A phenylalanine on a loop, two places of interest being its ring and its exposed backbone, marked the binding site on this target, a bacterial pyrimidine/purine nucleoside phosphorylase. The starting minibinder, 80 residues long, paired one of its strands with a nearby target strand and laid a helix alongside. All structures and binding outcomes here came from computation, and none was measured.

Target sequence: MSEPTSTYANVTLDPRANVYFDGKCVSHNFHLADGTRKSAGVILPATLNFGTVAPEVMELHSGACRVRLAGGEDWTSYGAGDSFSVPGDSSFDIEVTEAVSYVCHYG

Starting binder sequence: SFSSNEIRKVLRLVAKKSVKAISKELGMDLTMESYPAAEISPGKYEIALMVETEDGEFGTFVVDVELDKEKVEKLLKELQ

Predicted complex (target, then binder):
């Protein structure tokens, strides 16, 4: 299988992790050279709700989950190489069955 | 019982109120970036408030909230 192609060179990584939900979620913020902020993280098997302020794109690099956007009833399965978009001022439910690695794009 | 959409609206309101309260306590302008939430036991939620300061620093504040029937009804009424 091919590896995900998303790699980040010459970034400013904040080494302080955000850790929440009893360790089920861990993330780090990083900035591109132009100042763009992103986060990279892991979600362990769990069912969570994520609320958004700015629009987000969740780019998945490993694992397995399914996602249901606010306002809908349908669950969509995602894994490595997939991404999904969430509107600003919204939310999504995520059911992780195999630990997910992701990059979150804001704005 | 309450729908998932009603609970999502209540969680957003609690998150916004919490960031405002922390902002006031610290004397800092905080912008909420996201607010992941999980039900850690029946009716009890943990919300991770991910915020940015005007200086571009990021932080996470964790708040716990119990959302019993009366609290949910009160908060939904505030949204109307």

Each design made one or two changes to the current lead, the best binder so far, and was compared with it.

## Design 1: E33G and E46I

Binder E33 formed a salt bridge with target R37, while binder E46 lay against target F21 and hydrogen-bonded to its backbone. With E33G and E46I, predicted affinity fell. G33 only grazed target V53, and I46 kept the ring contact without the hydrogen bond. Either polar loss, or glycine's flexibility in a strand, may have contributed.

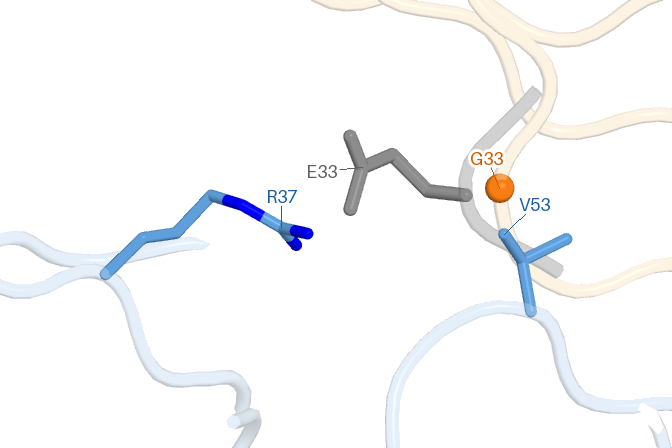
E33G near target R37 and V53, with the old side chain gray, the new one orange and target residues blue. Only one of the repeated predictions is pictured each time, with dashes for its possible hydrogen bonds; the text goes by what most predictions agree on, which may be fewer bonds.

## Design 2: A38K and E57Q

A38K replaced an alanine resting on target F21, and E57Q a glutamate paired with target R16. The combination was predicted to be harmful. K38 reached target L48 as well as F21, but Q57 found no stable partner, and binder E46 and T60 lost hydrogen bonds. The added packing apparently did not compensate.

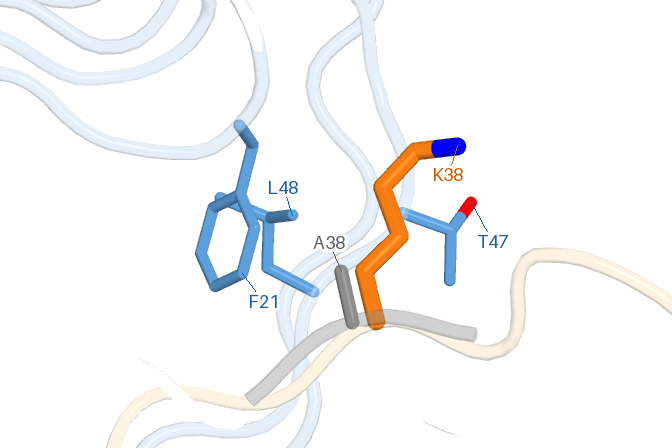
A38K beside target F21, T47 and L48.

## Design 3: Y35Q and F58Y

Binder Y35 packed against target G51 and paired with its backbone, while binder F58 leaned on target R37. Y35Q with F58Y lowered predicted affinity. Those contacts survived and Y58 added a hydrogen bond to target R37, but binder M32 left target V53. Neither change could be blamed alone.

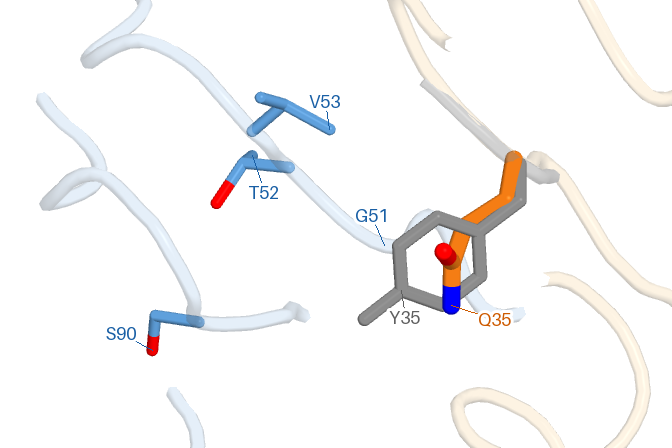
Y35Q with target G51, T52, V53 and S90.

## Design 4: E33A and A37V

E33A removed the glutamate bridging to target R37, and A37V enlarged a residue whose backbone bonded to target N49. Predicted affinity rose, and this became the current lead. V37 kept the backbone bond, binder N5 gained one to the backbone of target G71, and binder A48 reached target F21. The salt bridge seemed dispensable, and valine's preference for strands may have steadied the pairing.

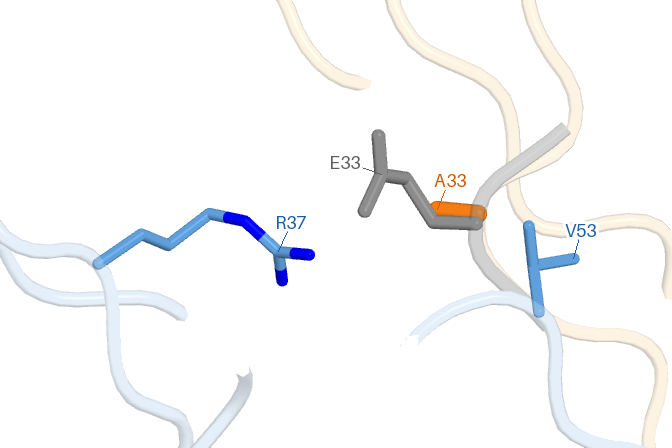
E33A near target R37 and V53.

## Design 5: A48G and F58K

Binder A48 sat against target Y20 and F21, and binder F58 against target R37. A48G with F58K was predicted to be very harmful. The model could no longer place the binder reliably, so no new contacts could be read. Glycine may have weakened the binder's sheet, and lysine may have been repelled by the arginine.

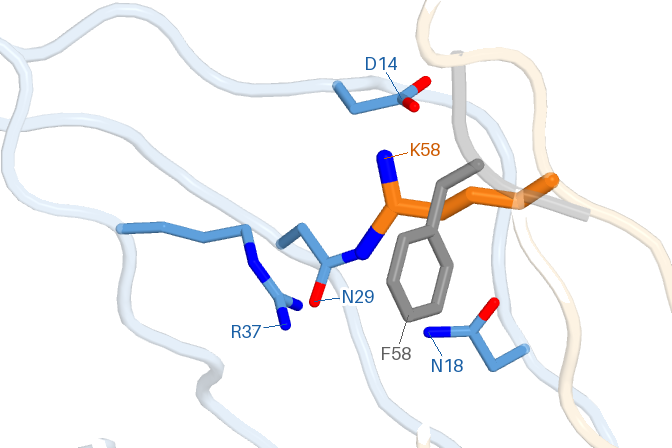
F58K with target D14, N18, N29 and R37.

## Design 6: P36F and E57G

P36F replaced the proline nestled among target Y20, F21 and F50, while E57G removed the salt bridge to target R16. The pair was predicted to be harmless but no improvement, so the current lead stayed. F36 met the same aromatic rings, and G57 had no lasting contact. The aromatic patch seemed to accept a larger residue, though opposing effects could have cancelled.

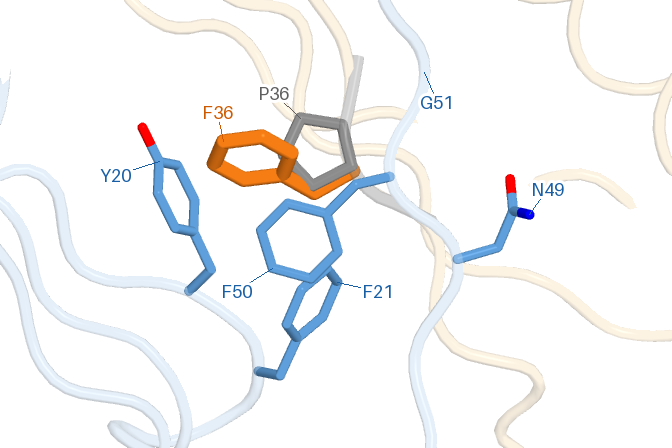
P36F among target Y20, F21 and F50.

## Design 7: N5V

Binder N5, in the first helix, hydrogen-bonded to the backbone of target G71. N5V alone made predicted affinity fall. Valine had no steady contact with the target, probably because its side chain cannot replace the amide's bond to that loop.

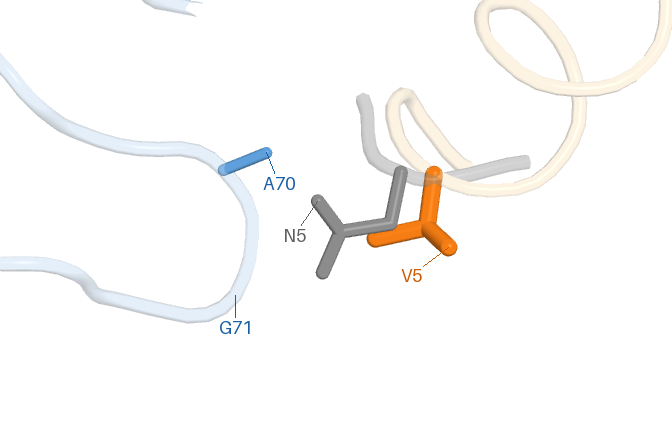
N5V near target A70 and G71.

## Design 8: Y35I

Y35I altered the binder residue that covered target G51 and bonded to its backbone. It was predicted to be helpful and was carried forward. I35 kept both interactions, while binder R12 gained a hydrogen bond to the backbone of target S90. Binder T60 traded its bond to target N18 for packing on Y20. A small shift in seating may have produced the gain.

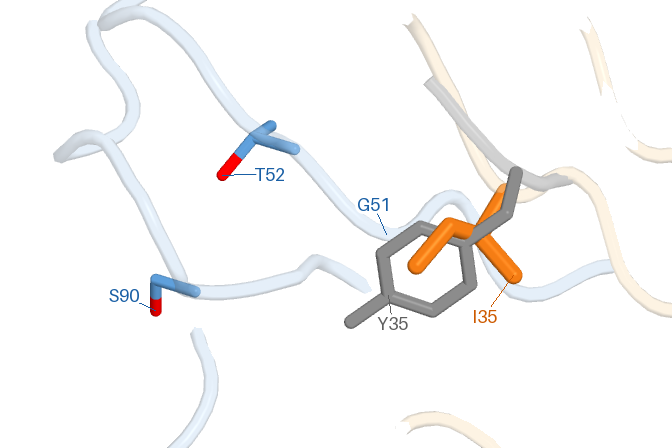
Y35I with target G51, T52 and S90.

## Design 9: V37Y and A38G

Binder V37 paired with the backbone of target N49, and binder A38 touched target F21. After V37Y and A38G, predicted affinity fell sharply. Y37 lay on target N49 and G51 without the backbone bond, G38 hardly reached F21, and binder R8 lost its salt bridge to target D93. A bulky ring beside a flexible glycine plausibly disturbed both strand and helix.

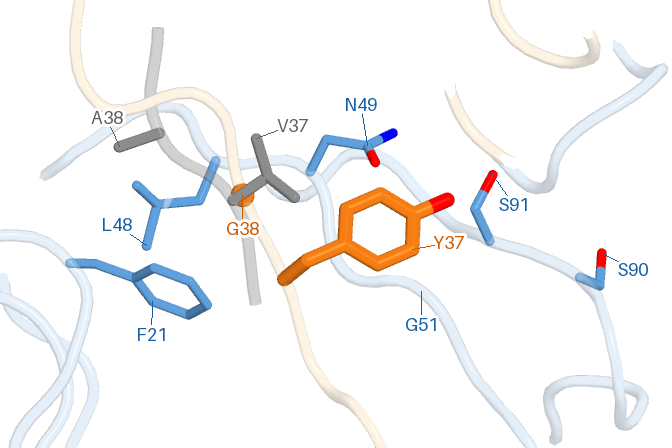
V37Y and A38G with target F21, L48, N49 and G51.

## Design 10: A33L and V37M

A33L enlarged a residue that merely brushed target V53, and V37M replaced the valine paired with target N49. The predicted harm was large. Yet M37 kept its backbone bond, and L33 packed on target R37 and paired with target V53 and A54. Binder R8, A48 and M50 each lost some packing, so extending the strand pairing may have unseated other parts.

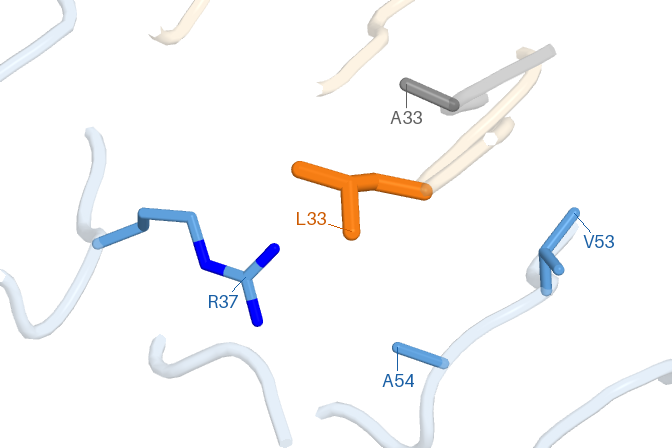
A33L beside target R37, V53 and A54.

## Design 11: R8K and E57T

Binder R8 bridged to target D93 and touched A70, close to the positively charged R68. Binder E57 bridged to target R16, near D14. R8K with E57T brought a steep fall in predicted affinity. K8 retained the salt bridge and the nearby like charge but lay on target N49, while T57 scarcely reached target R16. These differences did not clearly explain so large a drop.

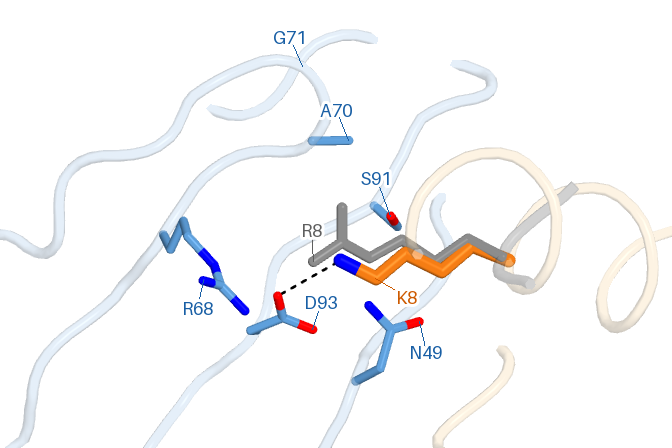
R8K with target N49, R68, A70 and D93.

## Design 12: F58I

F58I swapped the ring resting on target R37 for a branched aliphatic side chain. This was predicted to be harmful. I58 touched target N29 as well as R37, while binder R8 slipped off target A70. Isoleucine's shape may have suited this polar surface less well than a flat ring.

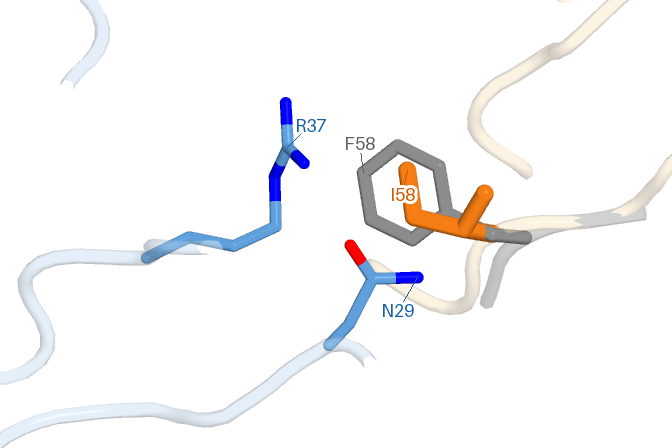
F58I against target N29 and R37.

## Design 13: R8N and P36I

R8N replaced the arginine lying between target D93, A70 and R68, and P36I the proline on target Y20, F21 and F50. Predicted affinity rose, and both changes entered the current lead. N8 hydrogen-bonded to target D93 and touched N49, binder S4 bonded to target R68, and I36 extended its packing to target L48. Relief of charge repulsion, fuller hydrophobic packing, or both could have helped.

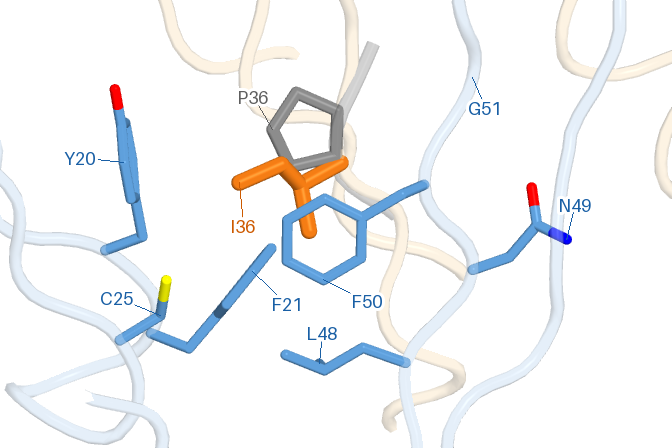
P36I among target Y20, F21, L48 and F50.

## Design 14: V37F and F58M

Binder V37 held the backbone of target N49, and binder F58 covered target R37. V37F with F58M was predicted to be strongly harmful. Both new residues kept those contacts, and F37 also packed on target N49. However, binder N8 left that residue, and binder S4 and N5 lost their hydrogen bonds. The ring may have crowded the helix away.

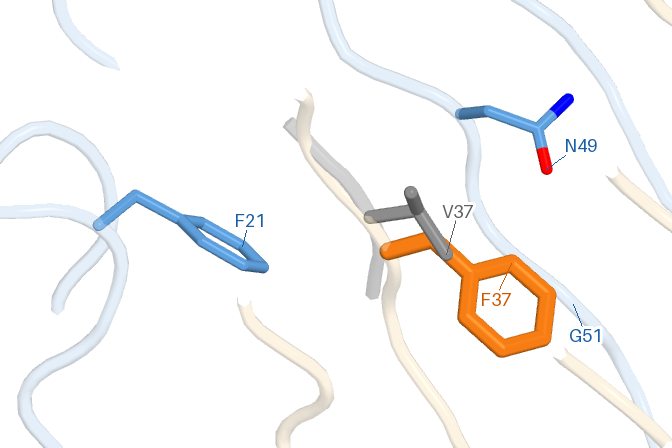
V37F with target F21, N49 and G51.

## Design 15: R12Q and V37G

Binder R12 formed a salt bridge with target D89 and bonded to the backbones of target T52 and S90, while binder V37 paired with target N49. With R12Q and V37G, predicted affinity fell a long way. Q12 kept only the bond to S90, and G37 still paired with N49. The lost arginine contacts and a floppier strand were both plausible causes.

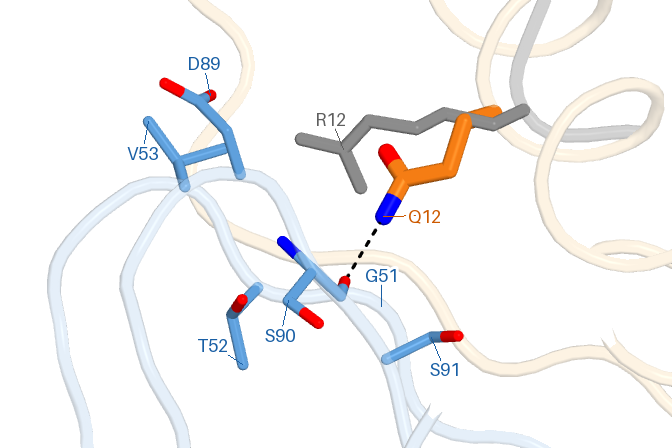
R12Q near target T52, D89 and S90.

## Design 16: N8M and M32L

N8M replaced the asparagine that bonded to target D93 and touched N49, and M32L altered a residue at the fringe of target V53. The pair was predicted to be very harmful. L32 remained marginal, while M8 kept only the packing. Binder S4 and N5 also lost their hydrogen bonds, suggesting that a polar residue at position 8 helped seat the helix.

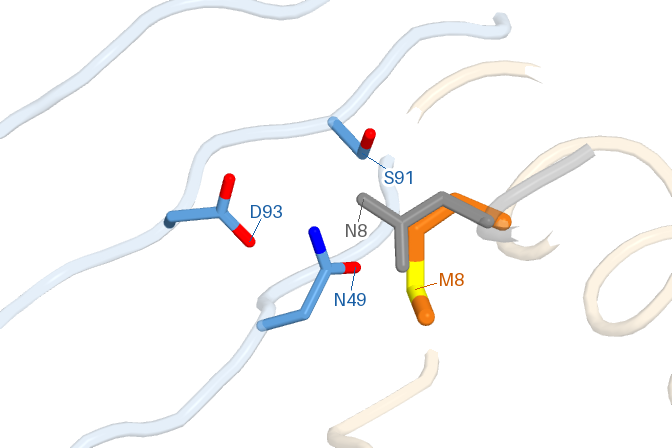
N8M with target N49, S91 and D93.

## Design 17: F58Q

Binder F58 still rested on target R37. F58Q left predicted affinity about level, and the current lead was retained. Q58 packed on the arginine and hydrogen-bonded to target N29, while binder T60 lost contact with target Y20. An unbranched neutral amide could apparently stand in for the ring.

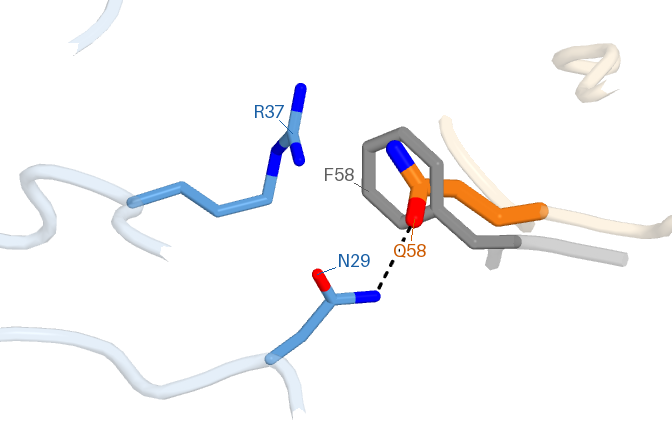
F58Q beside target N29 and R37.

## Design 18: I35Y

I35Y restored the original tyrosine where isoleucine packed on target G51 and paired with its backbone. Predicted affinity rose greatly, making this the current lead. Y35 kept the same contacts, binder M32 settled onto target V53, and binder N8 lost its packing on target N49. The contacts hardly explained the size of the gain. Since the opposite swap had helped earlier, the preference probably depended on the intervening R8N and P36I.

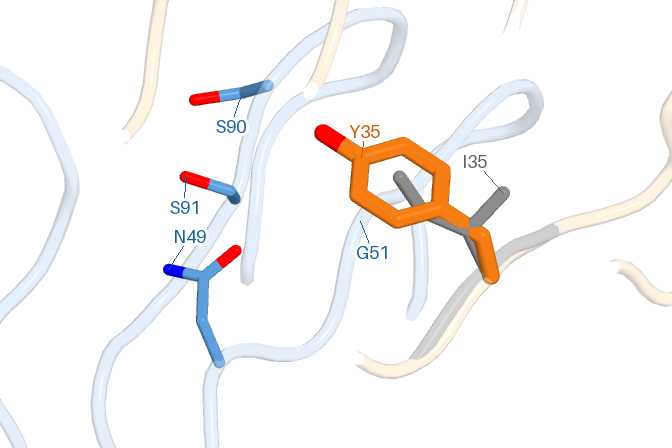
I35Y with target N49, G51, S90 and S91.

## Design 19: M50R

Binder M50, on the second strand, packed against target Y20. M50R was predicted to be harmless, without a gain, and was not kept. R50 preserved the packing and added a hydrogen bond to Y20, but its positive charge sat near target R37. The two effects may have offset each other.

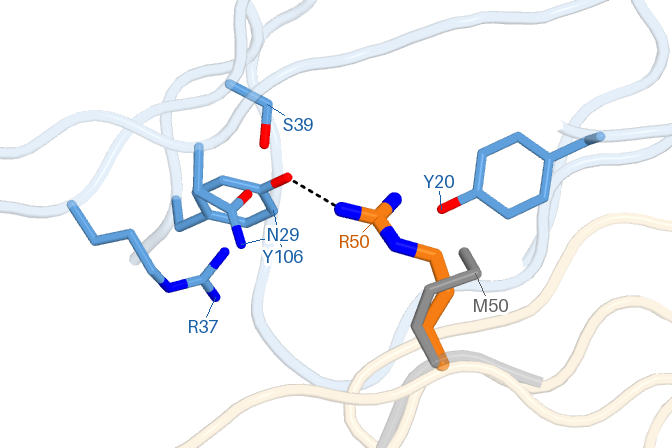
M50R near target Y20, N29 and R37.

## The resulting binder

Design 18 was best overall, with a confidently modelled interface and predicted affinity far above the start. It carried R8N, E33A, P36I and A37V.

Final binder sequence: SFSSNEINKVLRLVAKKSVKAISKELGMDLTMASYIVAEISPGKYEIALMVETEDGEFGTFVVDVELDKEKVEKLLKELQ

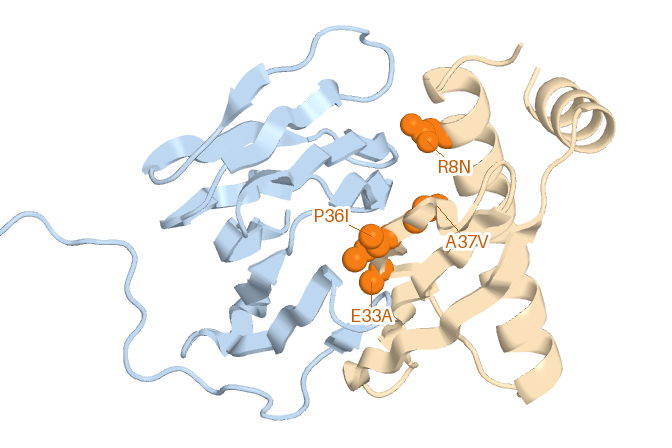
The final complex, with the target pale blue, the binder pale orange and side chains that differ from the start as orange spheres.

## What the target wants

The predictions favored a strand pairing through binder positions 35 and 37 with target G51 and N49. Tyrosine suited 35 in the final setting, and valine suited 37. Every design replacing that valine with a ring, methionine or glycine fared much worse, though each carried a second change. Between them, position 36 suited a hydrophobic side chain such as isoleucine against target Y20, F21, L48 and F50, with binder A38 and A48 lining the same patch.

On the helix, the predictions favored polar partners: N5 for the backbone of target G71, N8 for target D93, and R12 for target D89 and nearby backbone. Binder position 58 accepted phenylalanine or glutamine against target R37, while the salt bridges from positions 33 and 57 appeared optional.

The models argued against nonpolar residues at binder positions 5 and 8, isoleucine at 58 and, less certainly, glycine in the strands at 37, 38 and 48. Extra contacts alone did not ensure higher predicted affinity, particularly when the helix lost its own.